# Side-chain substitutions in a minibinder against a bacterial YbaK domain protein

The binding site on this bacterial YbaK/aminoacyl-tRNA synthetase-associated domain-containing protein poses a problem of mixed chemistry. Aromatic rings, prolines and leucines lie among charged side chains and accessible backbone groups, so a binder must cover nonpolar surface while compensating any polar groups it removes from water. Substitutions in a 77-residue minibinder were examined in successive trials, each made on and compared with the best design so far, called the reference. All structures and binding effects were computed rather than measured, and may be mistaken.

Target sequence: MALYSLLDRLVIPYQRFDHPPVFTCEEASQLLPDLPAARTKNLFLRDPKSERLFLVVTPQESRVDLKALAAKLGVKRLSFGSPERLHAALGLTPGAVTLLAMVRDTEQAVELVVDEQVWQAEQVQCHPLVNTATLLIRLDDVRRLLTHLGREATVMILPVLAE

Starting binder sequence: SKFDPYYLYFKAQAEAAGQTDDYLVDALEVGLKEMAKANGVDLKEIDDLAKEMFKSKSLEQIIEILRKFFKRLADQQ

Co-folded model of the target and the binder:
């Protein structure tokens, strides 16, 4: 299902900023104006033992403790999901990892995990499935979108590494 | 070149998780194996590439190995 057709059907307003391709959160932050929206990093992770896949949305400044997160998720270990797995599960290319990819997870293969700080923000910055644009969307509307998709986010205080 | 998006993907993941260069190298090796398998590269060639990366003394050397590999894959497509 096309992302923008779904946003239109659900009457979800957004602001769109077009920019050159970005591959890191730092690069994206330097191309965008200072906006009243949570800036995030998106991790695509896998537990090799169970083959469970996770999309983890964290504040841009946070450094997630993967060992502690594995324990909180009830898995033995977390590793980075490969670009091939990212494409197979979410139809994304490198640099475009985004919570909006849940619209493409028709097999419900990827567990969405969101930091409480991000979940409680008024607005979030996220890629619209491409790394050449950024949307500002209200978190209330992200929650409406997820409900429409029959998906739930696991919300937690993500464990972080000390400075 | 298809290498840059591949490398920057893992670099962004490692930075978001506060990982050291060693973790980035490990992630690049795992991703290389999965990518090579998906493109029909022989398992022995994959093992040889992984050994070459393991013997490398710097991230720059590993990047060059991967860049050459991605160029070869692009030429085959």

In the starting model, the binder's first helix placed Tyr9 against target Pro83 and Pro94, and Phe10 against target Phe80 and Pro83, while its Gln13 hydrogen-bonded to the target backbone at Asn42 and Phe44. The following loop reached target Arg63. On the second helix, Glu34 formed salt bridges with target Arg46 and Arg85 and a hydrogen bond with target Ser82.

## Trial 1: F10M/A16L/E34Q

With F10M/A16L/E34Q, predicted binding was reduced. The substitutions removed the binder's ring from target Phe80 and Pro83, enlarged a small residue beside target Lys41 and Leu43, and neutralized the acid facing the two arginines. The variant could not be placed reliably, and any of these changes may have been responsible.

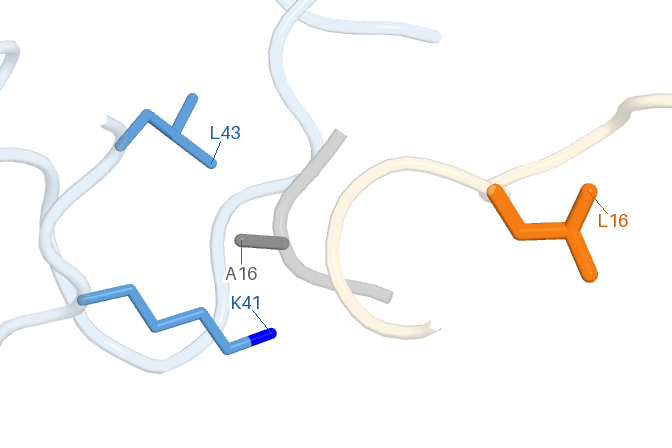
A16L, overlaid on the reference pose, with the old side chain in gray, the new one in orange and target Lys41 and Leu43 in blue. Here and below, any dashes link polar atoms that lie close in one sampled model; the description keeps to bonds found in a majority of the models.

## Trial 2: E34G

Predicted affinity fell with E34G alone. No dependable pose emerged, but glycine has no side chain with which to replace the bonds from binder Glu34 to target Arg46, Arg85 and Ser82. Its flexibility may also have destabilized the second helix.

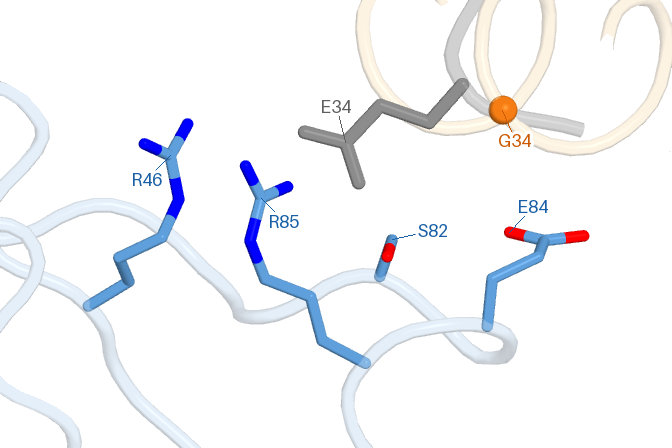
E34G beside target Arg46, Ser82, Glu84 and Arg85.

## Trial 3: E34N

The predicted effect of E34N was negative, and the binding geometry was uncertain. Asparagine can form hydrogen bonds, but it is shorter than glutamate and uncharged. This suggested that polarity alone was insufficient opposite target Arg46 and Arg85.

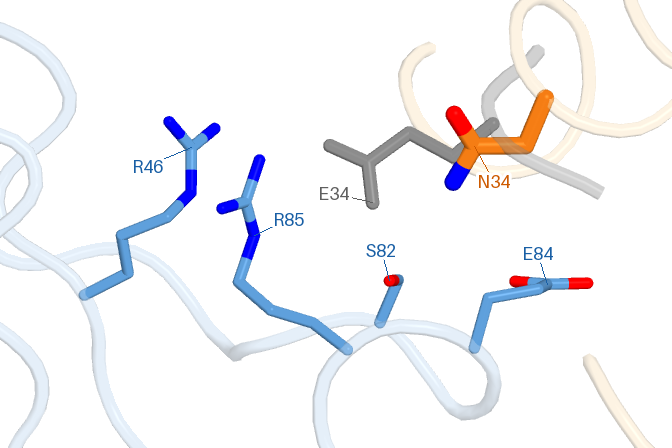
E34N with target Arg46, Ser82, Glu84 and Arg85.

## Trial 4: Q13K/E34W

Q13K/E34W was predicted to be harmful. Lysine lacks the amide through which binder Gln13 had engaged the target backbone, and tryptophan put a bulky, neutral ring in place of the salt-bridging acid. Both were plausible liabilities, although there was no trustworthy pose in which to inspect them.

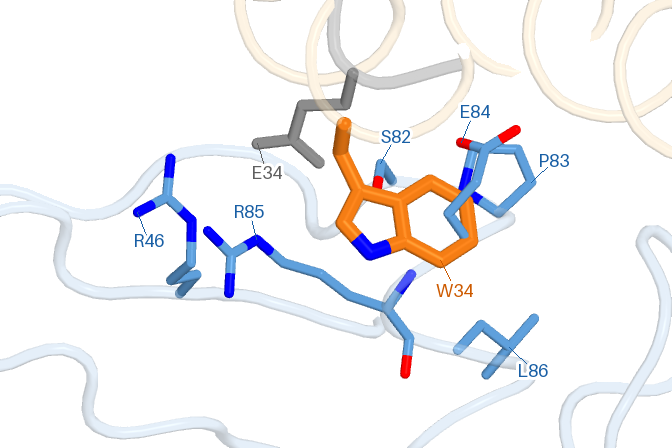
E34W, superimposed on the reference pose, among target Arg46, Ser82, Pro83, Glu84, Arg85 and Leu86.

## Trial 5: P5E

P5E left predicted binding essentially unchanged, and it was not retained. Binder Pro5, early in the first helix, had made no consistent contact with the target, which may explain the tolerance. Where the glutamate would lie remained unresolved.

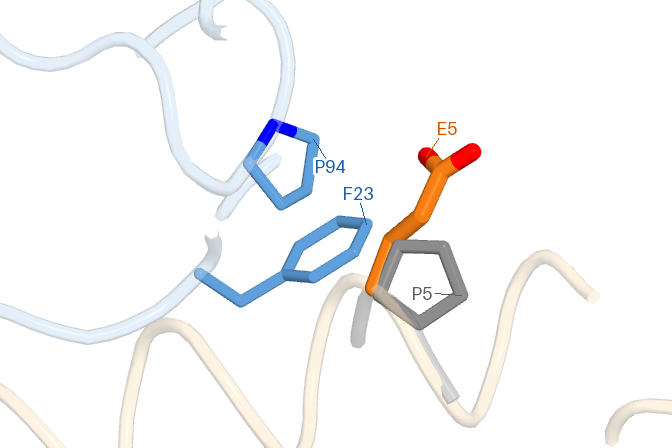
P5E, overlaid on the reference pose, near target Phe23 and Pro94.

## Trial 6: F10M/Q13K/E34R

Predicted affinity decreased with F10M/Q13K/E34R. The binder gave up its Phe10 ring and Gln13 amide, and the charge facing target Arg46 and Arg85 was reversed. Repulsion was a reasonable suspicion, but the variant had no well-defined pose and the three effects could not be separated.

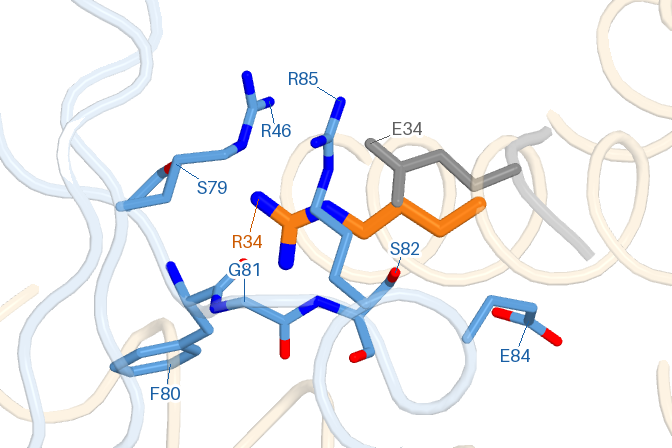
E34R, laid onto the reference pose, with target Arg46, Ser79 to Ser82, Glu84 and Arg85.

## Trial 7: F10S

F10S reduced predicted binding. Binder Phe10 had rested against target Phe80 and Pro83, a nonpolar surface that a small, polar serine would cover poorly. This explanation relies on the old contacts, since the variant's placement was unreliable.

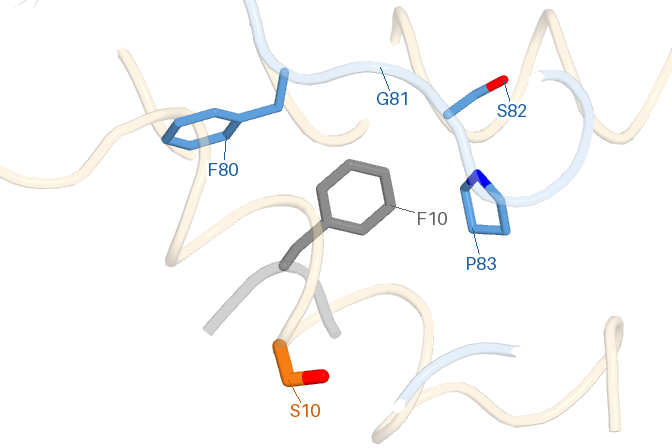
F10S, superimposed on the reference pose, opposite target Phe80, Gly81, Ser82 and Pro83.

## Trial 8: G18D

Predicted affinity rose sharply with G18D, and this variant replaced the starting design as the reference. In the binder's loop, Gly18 had reached target Arg63 only through a backbone hydrogen bond, whereas Asp18 lay against that arginine and formed a salt bridge with it. Pairing this positive charge probably accounted for much of the gain.

Elsewhere, binder Tyr6 acquired a hydrogen bond to target Glu84, and binder Tyr23 met target Lys67 and Arg77. Binder Tyr9 and Phe10 lost contact with target Leu86 and Phe80, respectively.

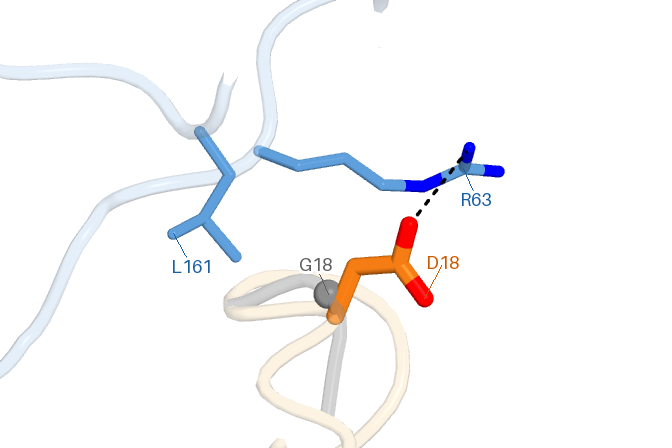
G18D beside target Arg63 and Leu161.

## Trial 9: Y9A

Y9A had a strongly negative predicted effect. Binder Tyr9 had covered target Pro83 and Pro94 and hydrogen-bonded to the backbone of target Gly81; alanine kept only the Pro94 contact. Neighboring contacts also rearranged, with binder Phe10 leaving target Pro83 and binder Gln13 trading its bond to target Asn42 for one to Gly81. Tyrosine appeared to suit this patch by offering both a ring for the prolines and a hydroxyl for the backbone.

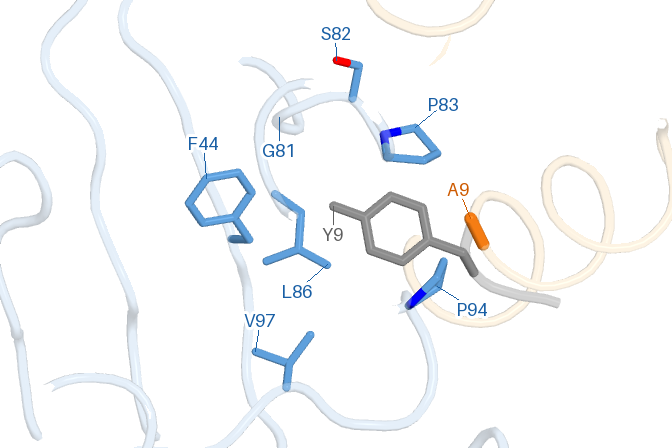
Y9A among target Phe44, Gly81, Ser82, Pro83, Leu86, Pro94 and Val97.

## Trial 10: E34W/M35R

Predicted binding was greatly reduced by E34W/M35R, and no convincing arrangement of the complex was found. Binder Met35 had only grazed target Ser82 and Glu84, whereas binder Glu34 had held the arginine pair. Loss of the acid would fit the earlier trials, though a new arginine near this basic patch may have added to the cost.

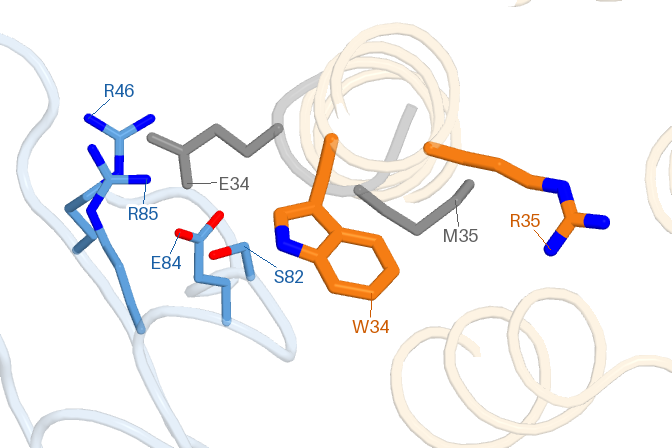
E34W/M35R with target Arg46, Ser82, Glu84 and Arg85.

## Trial 11: P5R/E34D

P5R/E34D improved predicted binding, and both substitutions entered the reference. Binder Asp34 kept the salt bridges to target Arg46 and Arg85 but lost the hydrogen bond to target Ser82, suggesting that the charge mattered more than that bond. Binder Pro5 had by now touched target Phe23 and Pro94; Arg5 retained only Phe23, while binder Tyr6 took up contact with Pro94. This trial alone could not apportion the gain.

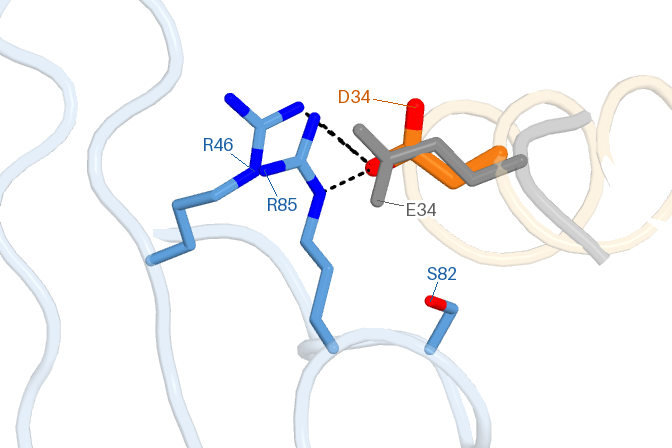
E34D facing target Arg46, Ser82 and Arg85.

## Trial 12: A17E/Q19R/L24R

Predicted affinity fell steeply with A17E/Q19R/L24R. Binder Ala17 had nestled against target Leu66 and Phe80, binder Leu24 had also met Phe80, and binder Gln19 had been peripheral. Charges at positions 17 and 24 would probably be costly to bury against such a hydrophobic surface, but the pose was too uncertain to confirm this.

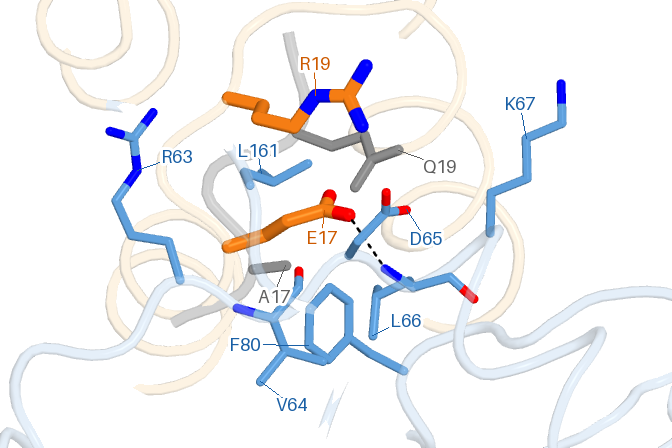
A17E/Q19R with target Arg63 to Lys67, Phe80 and Leu161.

## Trial 13: D34E

The reversion D34E was predicted to be very harmful. Binder Glu34 still formed both salt bridges, but it no longer packed against target Arg85, and the binder shifted. Its Arg5 left target Phe23 and its Tyr6 left target Pro83 and Pro94, while its Phe10 gained target Phe80 and Gly81. Aspartate was therefore preferred in this background, possibly because the longer acid could be accommodated only by moving the binder.

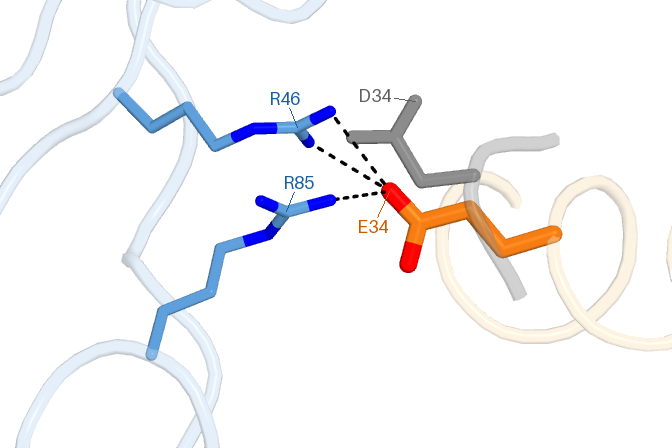
D34E at target Arg46 and Arg85, with the old binder laid onto the new pose.

## Trial 14: D4N/A14L/Q19G

Predicted affinity increased with D4N/A14L/Q19G, which became the reference. Binder Leu14 packed against target Phe80, which Ala14 had scarcely reached, although binder Leu24 lost its contact with that ring. Binder position 4 had no stable partner before or after, and position 19 remained marginal.

The backbones of binder Glu15 and Ala17 gained hydrogen bonds to target Arg63, and that of binder Asp18 bonded to the backbone of target Leu66. Fuller coverage of Phe80 and a loop relaxed by glycine were both credible explanations, but neither substitution was tested alone.

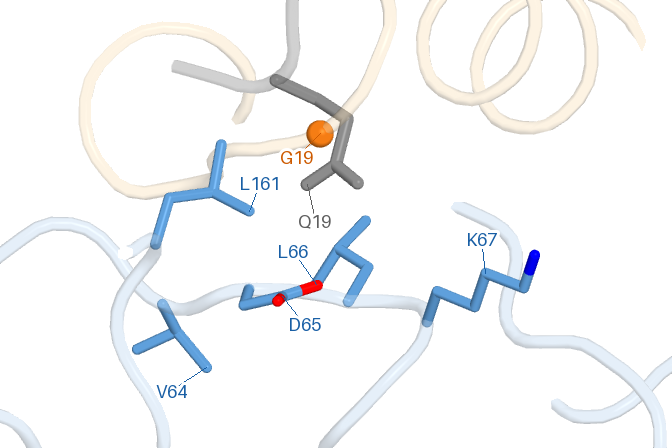
Q19G near target Val64, Asp65, Leu66, Lys67 and Leu161.

## Trial 15: Y6H/A16R/A27L

For Y6H/A16R/A27L, the predicted effect was negative. Binder His6 kept the hydrogen bond to target Glu84 but lost target Pro94, and binder Arg16 added a bond to the backbone of target Asn42. Binder Leu27 reached target Leu66 and Leu78 but lacked the packing and backbone hydrogen bond that Ala27 had made with target Phe80.

Along the same helix, Tyr23 lost its bond to the target Leu78 backbone and Asp34 its salt bridge to target Arg46. The larger residue at position 27 may have lifted this helix, although the other substitutions could have contributed.

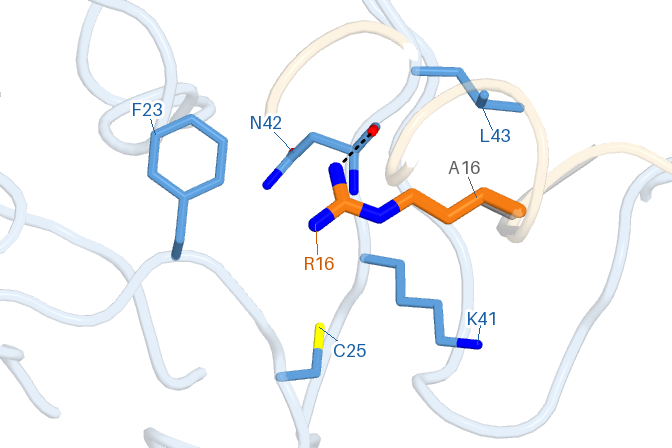
A16R among target Phe23, Cys25, Lys41, Asn42 and Leu43.

## Trial 16: Y9M/Y23F/L28M

Y9M/Y23F/L28M caused a large decrease in predicted affinity. Packing at these positions mostly survived: binder Met9 touched target Pro83 and Pro94, binder Phe23 stayed on target Leu66 and Lys67, and binder Met28 stayed on target Phe80. However, the tyrosines' hydrogen bonds to the target backbone at Gly81 and Leu78 disappeared, and binder Arg5 and Asp34 lost packing contacts. The pattern pointed to the hydroxyl groups without isolating either.

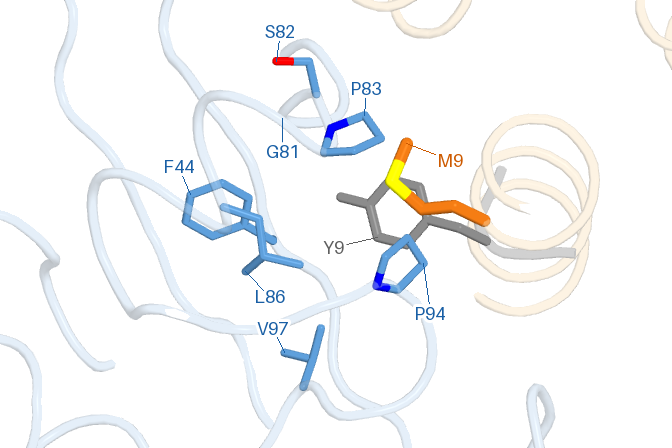
Y9M with target Phe44, Gly81, Ser82, Pro83, Leu86, Pro94 and Val97.

## Trial 17: L24V/A27L

With L24V/A27L, predicted binding was markedly reduced. Binder Val24 touched target Phe80 more fully than Leu24 had, but binder Leu27 again gave up the backbone bond to Phe80 while reaching target Leu66 and Leu78. In and beside the loop, the binder's backbone also lost hydrogen bonds to target Arg63 and Val64. The added nonpolar contacts apparently could not compensate, and valine's low helix propensity may have imposed a further cost.

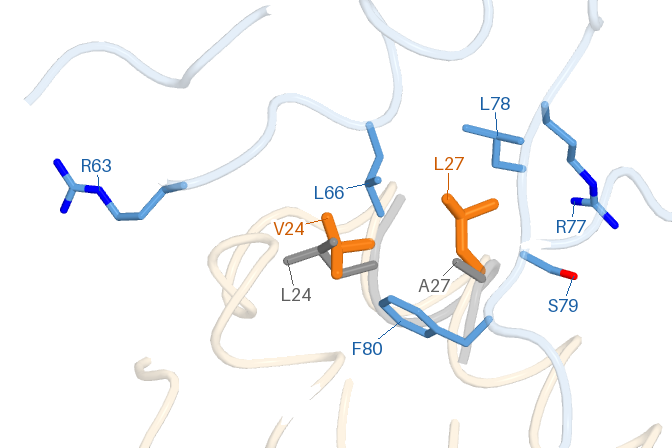
L24V/A27L beside target Arg63, Leu66 and Arg77 to Phe80.

## Trial 18: R5I/G19T/A27I

R5I/G19T/A27I was predicted to be harmful. Binder Ile5 added target Pro94 to the existing contact with target Phe23, and binder Thr19 only brushed the surface. Binder Ile27 packed more widely than alanine but lacked its backbone bond to target Phe80, while binder Asp18 lost its backbone bond to target Leu66. Crowding at position 27 or a less flexible loop could each have explained the result.

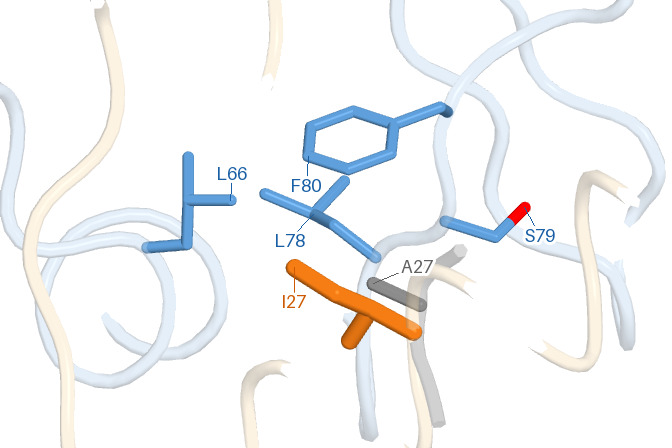
A27I against target Leu66, Leu78, Ser79 and Phe80.

## Trial 19: D34E

Predicted binding was about unchanged when D34E was made in the current reference, so Asp34 was kept. Both acids bridged target Arg46 and Arg85 and packed against Arg85. The contrast with trial 13 implied that the preference for the shorter acid depended on the rest of the binder. Perhaps the contacts gained with D4N/A14L/Q19G steadied the pose enough to admit either length.

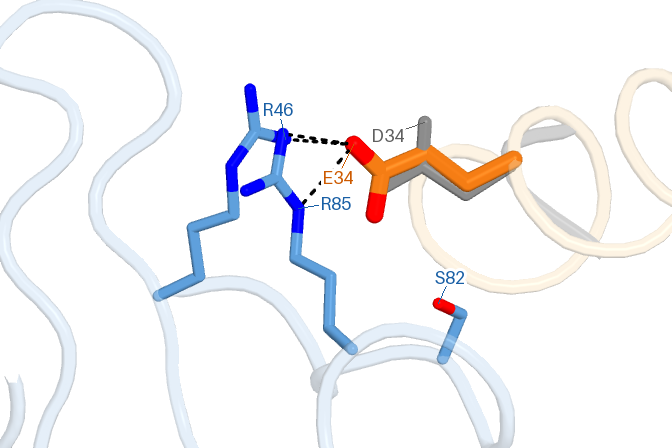
D34E with target Arg46, Ser82 and Arg85.

## The design carrying D4N/P5R/A14L/G18D/Q19G/E34D

The best design overall was the variant from trial 14, which also carried the substitutions from trials 8 and 11. Its predicted binding was greatly improved over that of the starting design, and its interface was modelled with confidence.

Final binder sequence: SKFNRYYLYFKAQLEAADGTDDYLVDALEVGLKDMAKANGVDLKEIDDLAKEMFKSKSLEQIIEILRKFFKRLADQQ

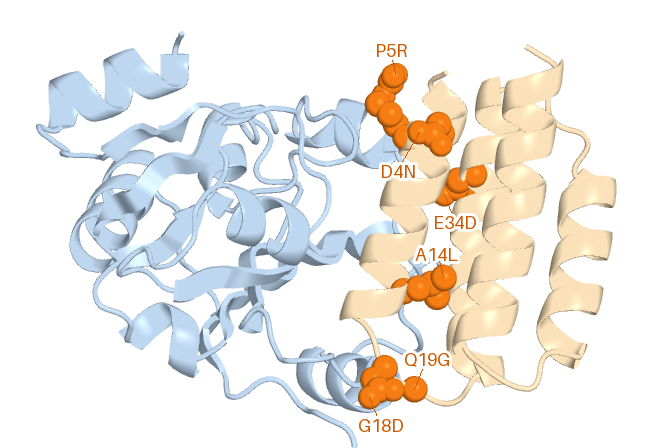
The whole final complex, with the target in pale blue, the binder in pale orange and the side chains that differ from the start as orange spheres.

The predictions favored a binder with acids at two basic parts of the target: aspartate at position 18 for Arg63, and a carboxylate at position 34 for Arg46 and Arg85. At position 34, aspartate matched or exceeded glutamate depending on the background, and every variant with a neutral or positive residue there had lower predicted affinity.

They also favored aromatic residues at binder positions 9 and 10 against target Pro83, with Tyr9 additionally bonding to the target backbone. Evidence from combined substitutions, which is less direct, supported the backbone-binding side chains of binder Gln13 and Tyr23, leucine at position 14 against target Phe80, glycine at loop position 19, and alanine at positions 17 and 27, where the chains approach closely.

On these predictions, a designer should avoid removing either acid, truncating the aromatic residues, or placing charges against target Leu66 and Phe80. Enlarging binder position 27 also appeared unfavorable, since each variant that did so gained nonpolar contacts but lost hydrogen bonding to the target backbone.